# Tuning a nanobody against the competence protein ComFB

Target, ComFB from Arcobacteraceae (possibly a single domain): MNVIEQLEKLLKTEVLIQVNEEIKVIEKFLLKQKDSEDLKVELDYMLDVKKYYEQVLLHIDKKILSEEDAVKILQDLEDMRDDEDDI

Starting nanobody, the binder: DVQLQESGGGLVQAGGSLRLSCAASGSTPPLIMMGWWRQAPGKEREFVARIDFFGTTKLADSVKGRFTISIDSAENTLALQMNRLKPEDTAVYYCFAGKFRRYWGQGTQVTVSS

This is the structural model for those sequences.
């Protein structure tokens, strides 16, 4: 499986799932604290993270994401998993 | 983990300019996104600007046309050029960087005298 296929699989099966779950958590807290500017800022940030990875998938689908960029993104995601494996 | 260090804050007269810098260390580049938030005394944190991996920028309406955000990805250094500063721009400016988790700097004080 080439690097672009590895990245696409990781984004679809893990990364976007985790991002969407975090968004749901923030939205749930906002129902309780609907005037919290901190939670609104957090939500806006996570929505931008979601858009970023959706744009990566779009670039893959259009065949315009370079292998160099895919390697960098994949490396970043693999490093994050290693660094964040304990809660 | 990522460590962020802001610099370039200070005291400037209204109408003046400042350039803030934020250096990122401890993480394998590239970061998904970097940006600036600010907080004035007694106020909530306010979004200022962000730039993503693809170079797409977003600025708060209050700073559009006056502030410019840029990134040197080779050095993981974020810059905020602030022109035509106003007293209401006075705040502590925080750099952030994001992967899944967010990382915040300790802040740099910007004071704009009237």
């Amino acid at each position: 499986m080439n690097v672009i296929e590895q990245l696409e699989k990781l984004l679809k099966t893990e990364v976007l799932i985790q991002v969407n779950e975090e968004i749901k958590v923030i939205e749930k807290f906002l129902l309780k604290q609907k005037d919290s500017e901190d939670l609104k800022v957090e939500l806006d940030y996570m929505l931008d993270v979601k858009k970023y990875y959706e744009q990566v998938l779009l670039h893959i689908d259009k065949k315009i994401l370079s292998e160099e960029d895919a390697v960098k993104i994949l490396q970043d995601l693999e490093d994050m998993r290693d660094d964040e494996d304990d809660i | 983990d990522v460590q962020l260090q802001e610099s370039g804050g200070g005291l400037v007269q209204a109408g003046g300019s400042l350039r803030l810098s934020c250096a990122a260390s401890g993480s394998t580049p590239p970061l998904i996104m970097m940006g600036w938030w600010r907080q004035a005394p007694g106020k909530e944190r306010e979004f200022v600007a962000r730039i993503d991996f693809f170079g797409t920028t977003k600025l708060a309406d209050s700073v559009k046309g006056r502030f410019t955000i840029s990134i040197d990805s080779a050095e993981n250094t974020l810059a905020l050029q602030m022109n035509r500063l106003k007293p209401e721009d006075t705040a502590v400016y925080y750099c952030f960087a994001g992967k899944f988790r967010r990382y915040w700097g300790q802040g740099t004080q910007v004071t704009v005298s009237s």

The site was largely helical. In the starting model, the binder's CDR1 and CDR2 covered a patch around target Y52, while CDR3 reached target Y45 and M80. Acidic target residues, including D48 and D76, lay among these.

All structures and binding effects here came from computation, not experiment. Each trial was compared with the working design, the best so far. Numbering is sequential along each chain rather than following an antibody scheme.

## Trial 1: T28→V and R102→Y

These substitutions reduced predicted affinity. Binder T28 had only grazed target Q75, but R102 had formed a salt bridge with target E42 and lain against Y45. The variant could not be placed reliably, so the cause remained unclear.

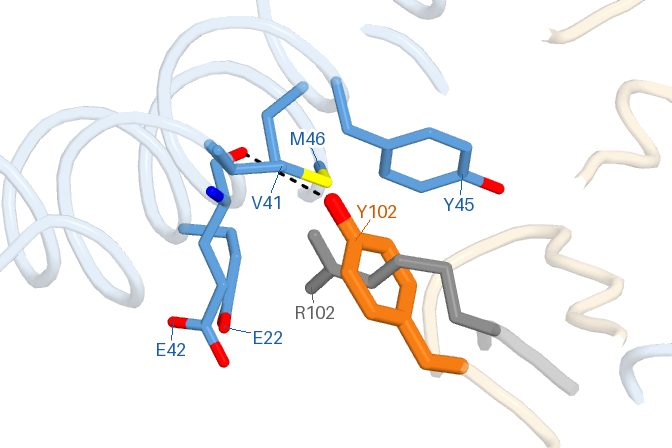
R102→Y near target E42 and Y45, with the old side chain gray, the new one orange and target residues blue. Dashes in these pictures mark polar contacts in a single prediction; only those that persist from model to model count as bonds in the text.

## Trial 2: P30→R

The prediction was that P30→R left binding about unchanged. Arginine rested against target K72 as proline had, with no apparent benefit from its length or charge. Proline stayed.

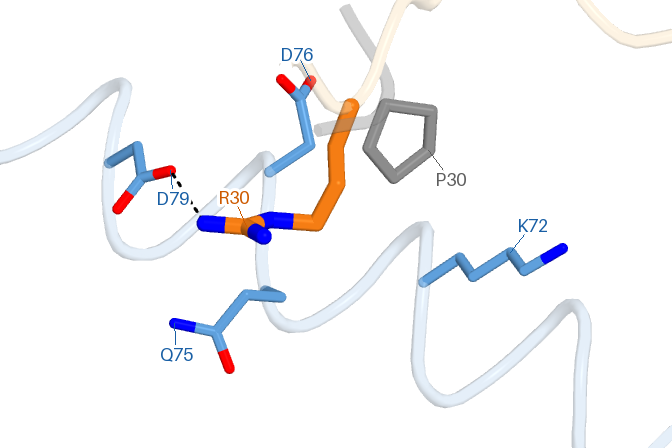
P30→R beside target K72, Q75 and D76.

## Trial 3: D52→L

The D52→L variant's predicted affinity was higher, and it became the working design. In CDR2, aspartate had scarcely reached target Y52, whereas leucine packed against target K51. Lysine's hydrocarbon stem plausibly suited a nonpolar neighbor. Binder T56 also gained a hydrogen bond to target Q55.

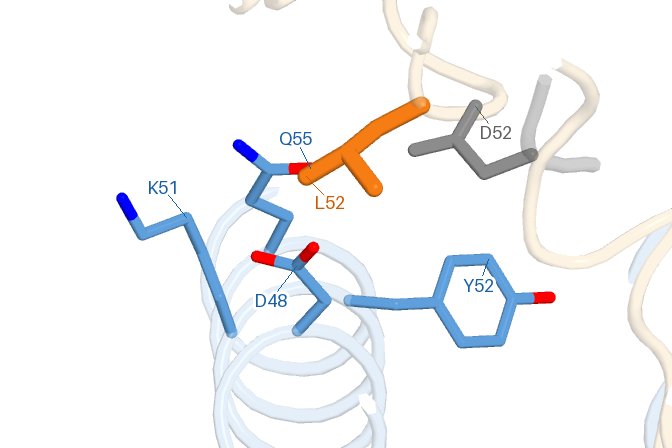
D52→L among target D48, K51, Y52 and Q55.

## Trial 4: P29→S, K58→A and F100→W

Together, these mutations weakened modelled affinity. Binder P29 and K58 had only brushed target K72 and D44, respectively, while F100 had rested on target M80. No dependable pose emerged, and no single mutation could be blamed.

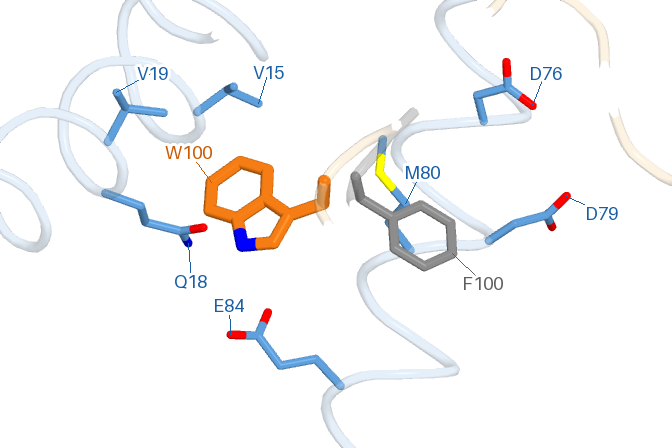
F100→W near target Q18, V19 and M80.

## Trial 5: T56→D

The T56→D substitution enhanced predicted affinity and was kept. Aspartate gave up threonine's hydrogen bond to target Q55 and only skimmed K51 and Q55, though its charge may have complemented the lysine. The gain could also have been indirect: binder K58 formed a salt bridge with target D48, and binder F53 met target D69.

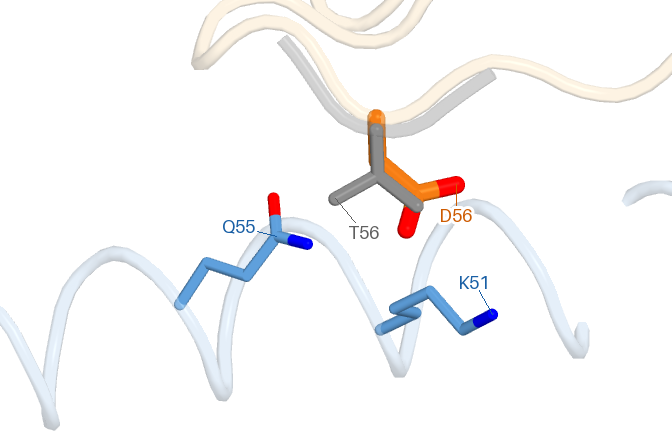
T56→D beside target K51 and Q55.

## Trial 6: F53→I and F100→Y

This pair was expected to weaken binding. Binder Y100 added contacts with target V19 and M46 and a hydrogen bond to E22. However, binder I53 found no stable contact where phenylalanine had touched target Y52 and D69. Losses in CDR2 may have outweighed the gains in CDR3.

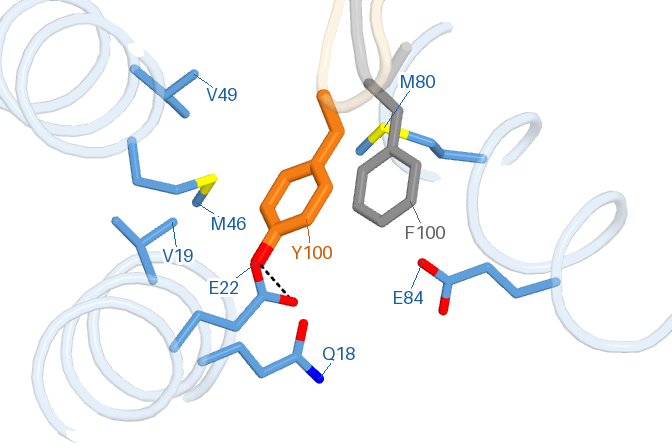
F100→Y near target V19, E22, M46 and M80.

## Trial 7: F53→E and F54→L

This variant's computed affinity was lower than the working design's. Both new side chains still touched target Y52, but binder E53 lost target D69 and binder L54 lost target L65. Glutamate may have been unwelcome near acidic D69, although its effect was not isolated.

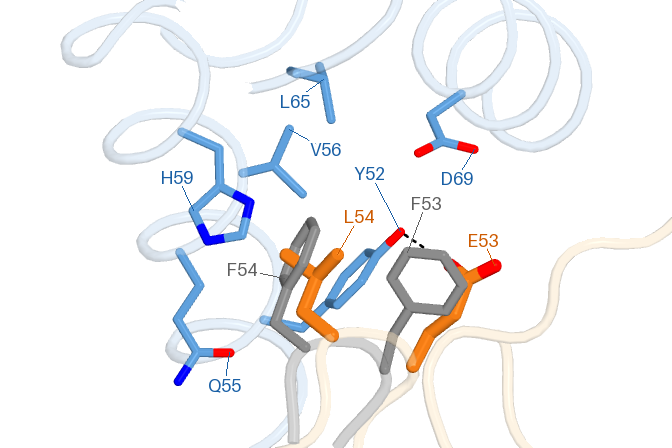
F53→E and F54→L near target Y52, H59, L65 and D69.

## Trial 8: K99→D

K99→D left predicted affinity much as it was, and was not kept. The salt bridge to target D76 disappeared, but the backbone hydrogen bond to target Y45 survived. Binder R101 paired with target D83, perhaps compensating.

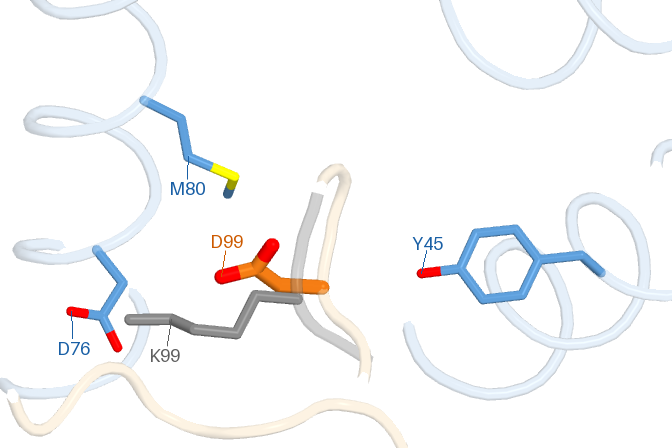
K99→D with target Y45, D76 and M80.

## Trial 9: R50→E

The R50→E substitution sharply reduced predicted affinity. Arginine had packed against target D48 and formed a salt bridge with it; glutamate instead set two negative charges together. That repulsion probably unsettled CDR2, where binder F53 and F54 lost target D69 and L65, respectively.

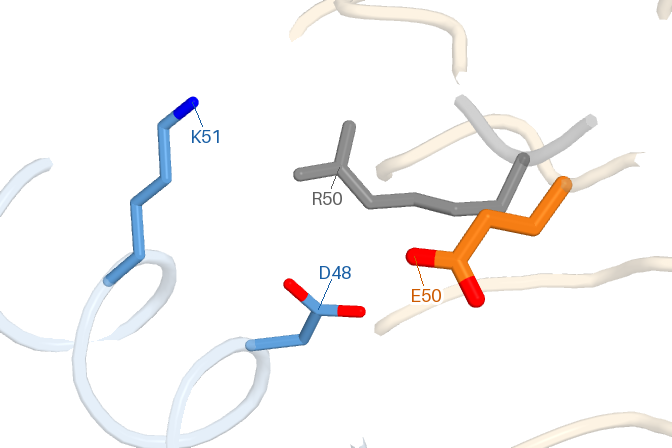
R50→E beside target D48 and K51.

## Trial 10: P30→S and M33→V

The expectation was that this pair left binding roughly unchanged. Binder S30 traded proline's contact with target K72 for a hydrogen bond to D76, and binder V33 added target V49 to Y45 and D48. Losses elsewhere, including binder K58's salt bridge, may have offset these. Neither mutation was adopted here.

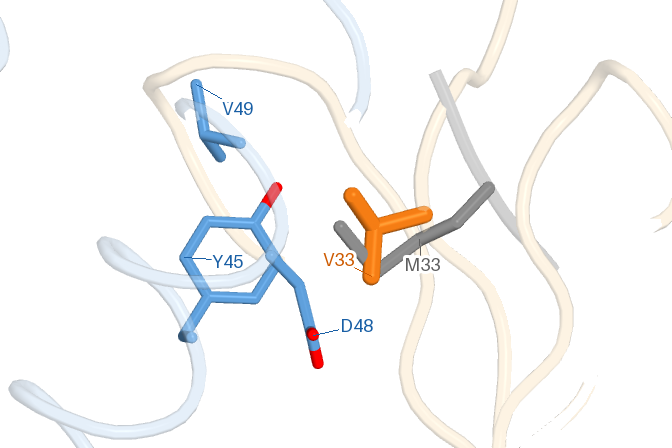
M33→V against target Y45, D48 and V49.

## Trial 11: D56→E and G98→Y

The double variant's predicted affinity was lower. Binder E56 formed a salt bridge with target K51 and a hydrogen bond to Q55, while binder Y98 packed on target V49. Yet binder K99 lost its backbone bond to target Y45. A bulky ring replacing glycine may have displaced the loop.

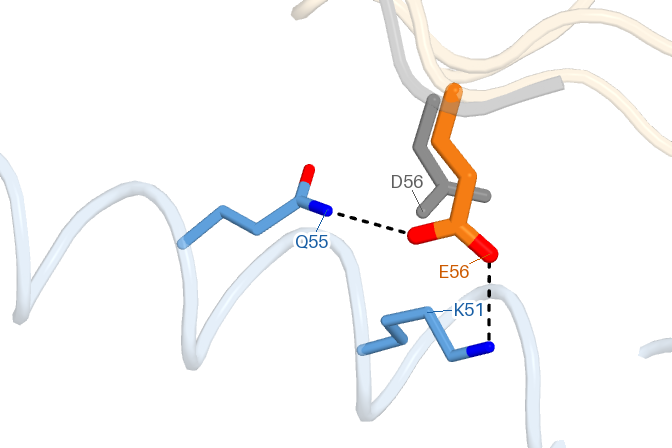
D56→E beside target K51 and Q55.

## Trial 12: F54→L, F100→W and R102→Q

The trio improved modelled affinity and was carried forward. Binder W100 spread beyond target M80 to Q18, V19 and M46. Binder L54 kept its contacts except target L65, and Q102 stayed on target Y45 without arginine's bridge to E42.

Tryptophan's broad ring offered a plausible explanation, but no mutation was tested alone. Both F54→L and F100→W had appeared in unsuccessful combinations, showing why a group's result cannot be assigned to each member.

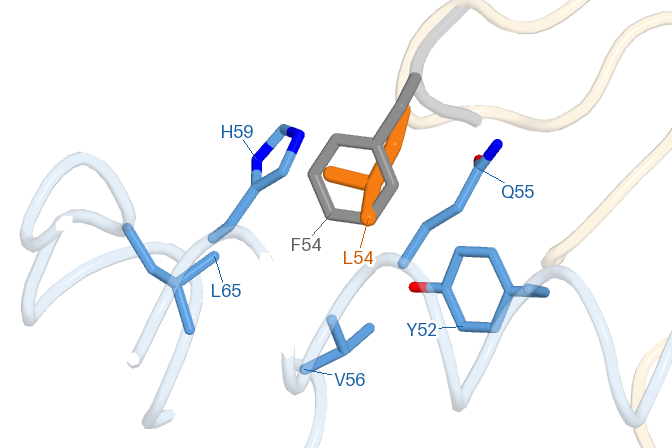
F54→L near target Y52, Q55, V56, H59 and L65.

## Trial 13: L52→T, G98→I and K99→R

These substitutions greatly reduced predicted affinity, leaving no reliable pose. Binder L52 had packed on target K51 and Y52, while G98 and K99 had sat by target Y45. Lost nonpolar packing or crowding at position 98 could have been responsible.

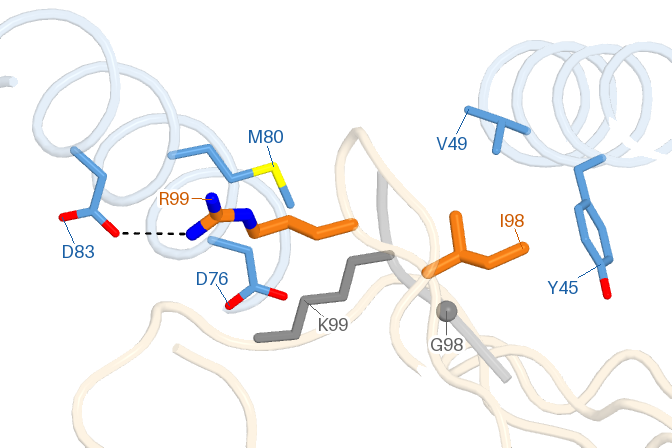
G98→I and K99→R near target Y45, V49 and D76.

## Trial 14: P30→R and K99→S

These mutations were predicted to leave binding about the same and were set aside. Binder R30 only grazed target D76, which proline had by now packed against. Binder S99 kept the backbone bond to target Y45, again suggesting that lysine's salt bridge to target D76 was dispensable.

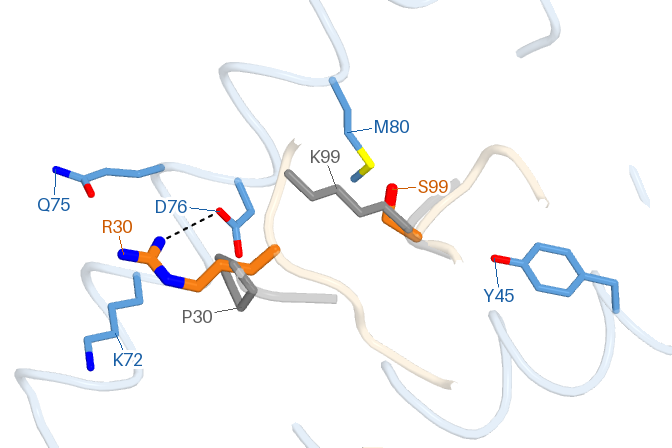
P30→R and K99→S near target Y45, K72 and D76.

## Trial 15: L52→Y and Q102→T

This variant's computed affinity was far lower. The mutations replaced the binder's leucine against target K51 and Y52 and its glutamine against target Y45. Without a trustworthy pose, this trial could not separate their effects.

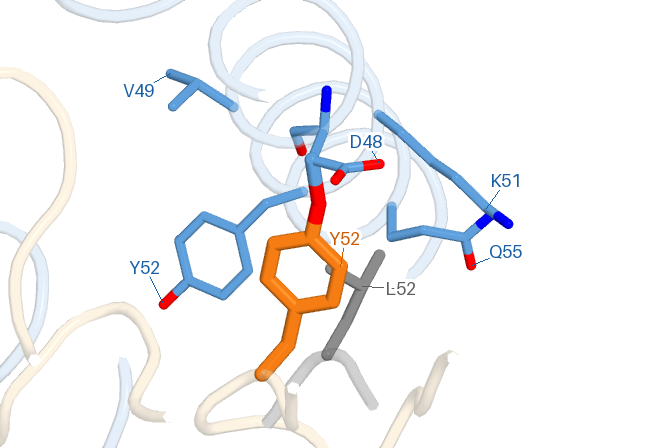
L52→Y among target D48, K51, Y52 and Q55.

## Trial 16: D56→R

D56→R severely weakened predicted affinity, and the binder's placement became uncertain. Aspartate had rested against target Q55. A long, positive side chain probably suited this spot poorly, with target K51 nearby.

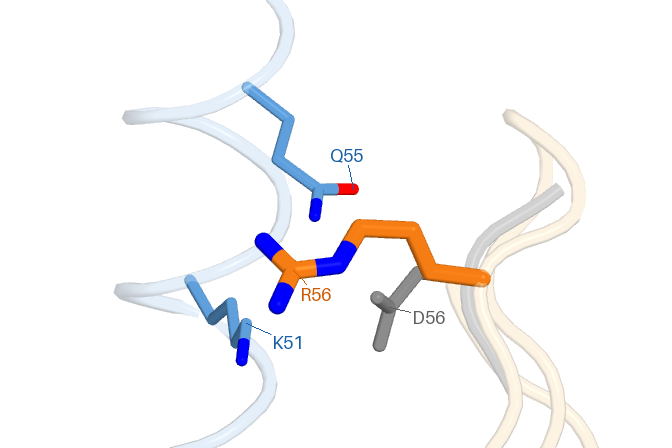
D56→R near target K51 and Q55, with the variant laid onto the earlier design's pose.

## Trial 17: L52→Y

The L52→Y substitution alone greatly reduced predicted affinity, enough to account for trial 15. Again no convincing pose formed. The space beside target K51 and Y52 seemingly accommodated leucine but not a larger aromatic ring.

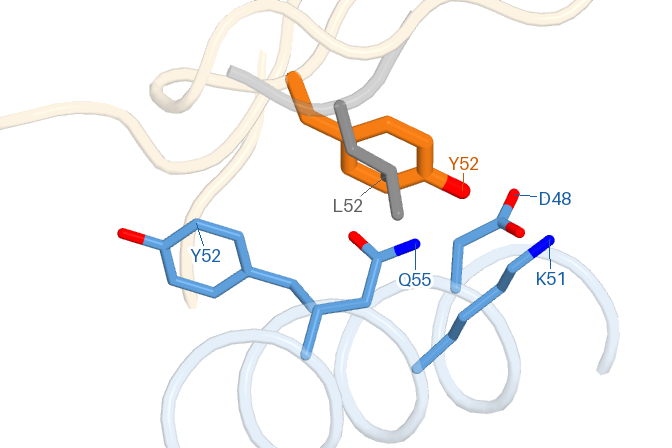
L52→Y near target D48, K51, Y52 and Q55.

## Trial 18: M33→V and K99→D

This pair was expected to strengthen binding, and both were kept. Binder V33 retained target Y45, D48 and V49, while D99 preserved the backbone bond to target Y45 but lost D76. Nearby, binder I32 regained target Y53, and binder F53 packed on target Y52 and K72.

Both mutations had featured in neutral trials, so the benefit may have depended on their pairing or on the changes from trial 12.

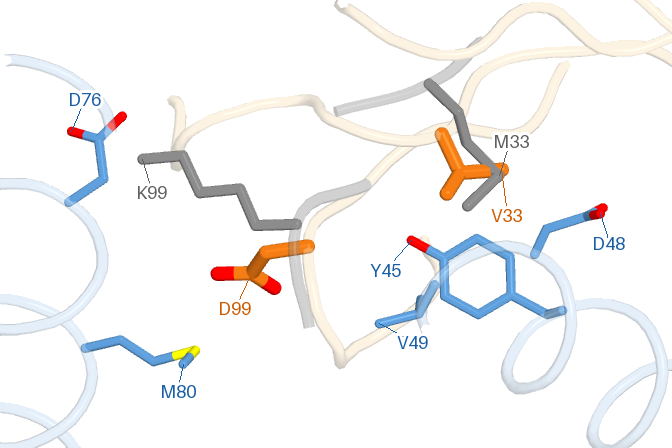
M33→V and K99→D with target Y45, D48, V49 and D76.

## Trial 19: F53→I and W100→M

This variant's predicted affinity was about the same, so the working design stood. Binder I53 kept target Y52 but lost K72. Binder M100 held target Q18 and V19 and gained M46, while giving up V49, M80 and the hydrogen bond to Y53. The contacts did not explain why these losses cost so little.

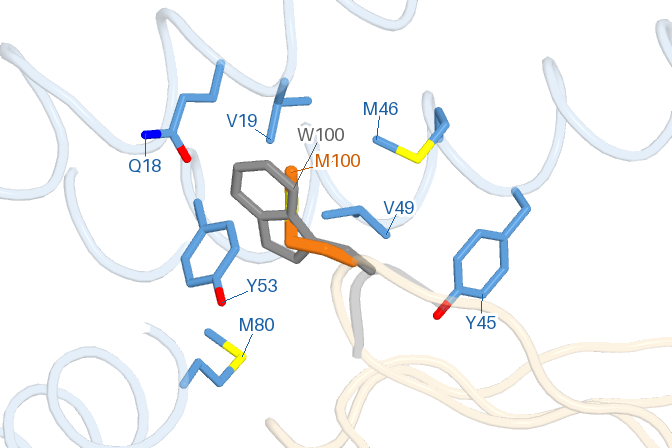
W100→M among target Q18, V19, M46, Y53 and M80.

## The resulting design

The best design came from trial 18 and carried M33→V, D52→L, F54→L, T56→D, K99→D, F100→W and R102→Q. Its predicted binding was far better than the start's, with a confidently modelled interface.

Final sequence: DVQLQESGGGLVQAGGSLRLSCAASGSTPPLIVMGWWRQAPGKEREFVARILFLGDTKLADSVKGRFTISIDSAENTLALQMNRLKPEDTAVYYCFAGDWRQYWGQGTQVTVSS

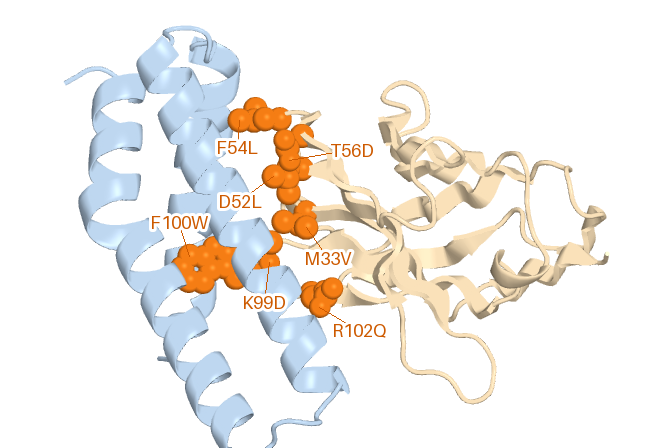
The final complex, with the target pale blue, the binder pale orange and the side chains changed from the start as orange spheres.

## What this target wants from a binder

The predictions favored nonpolar cover over target Y45, V49 and Y52, supplied by binder I32, V33, L52, F53 and L54. Position 52 did best with leucine, ahead of both aspartate and the much larger tyrosine. Position 100 suited a large nonpolar side chain reaching target Q18 and V19: tryptophan, or methionine in the one combination tried.

The favored charges were local: arginine at binder position 50 against target D48, and aspartate at 56 near target K51 and Q55. Position 99 tolerated lysine, serine or aspartate, each keeping the backbone bond to target Y45.

The predictions argued most clearly against glutamate at binder position 50, arginine at 56 and tyrosine at 52. Replacing G98 with a bulky residue also looked risky, though this was only tried alongside other mutations.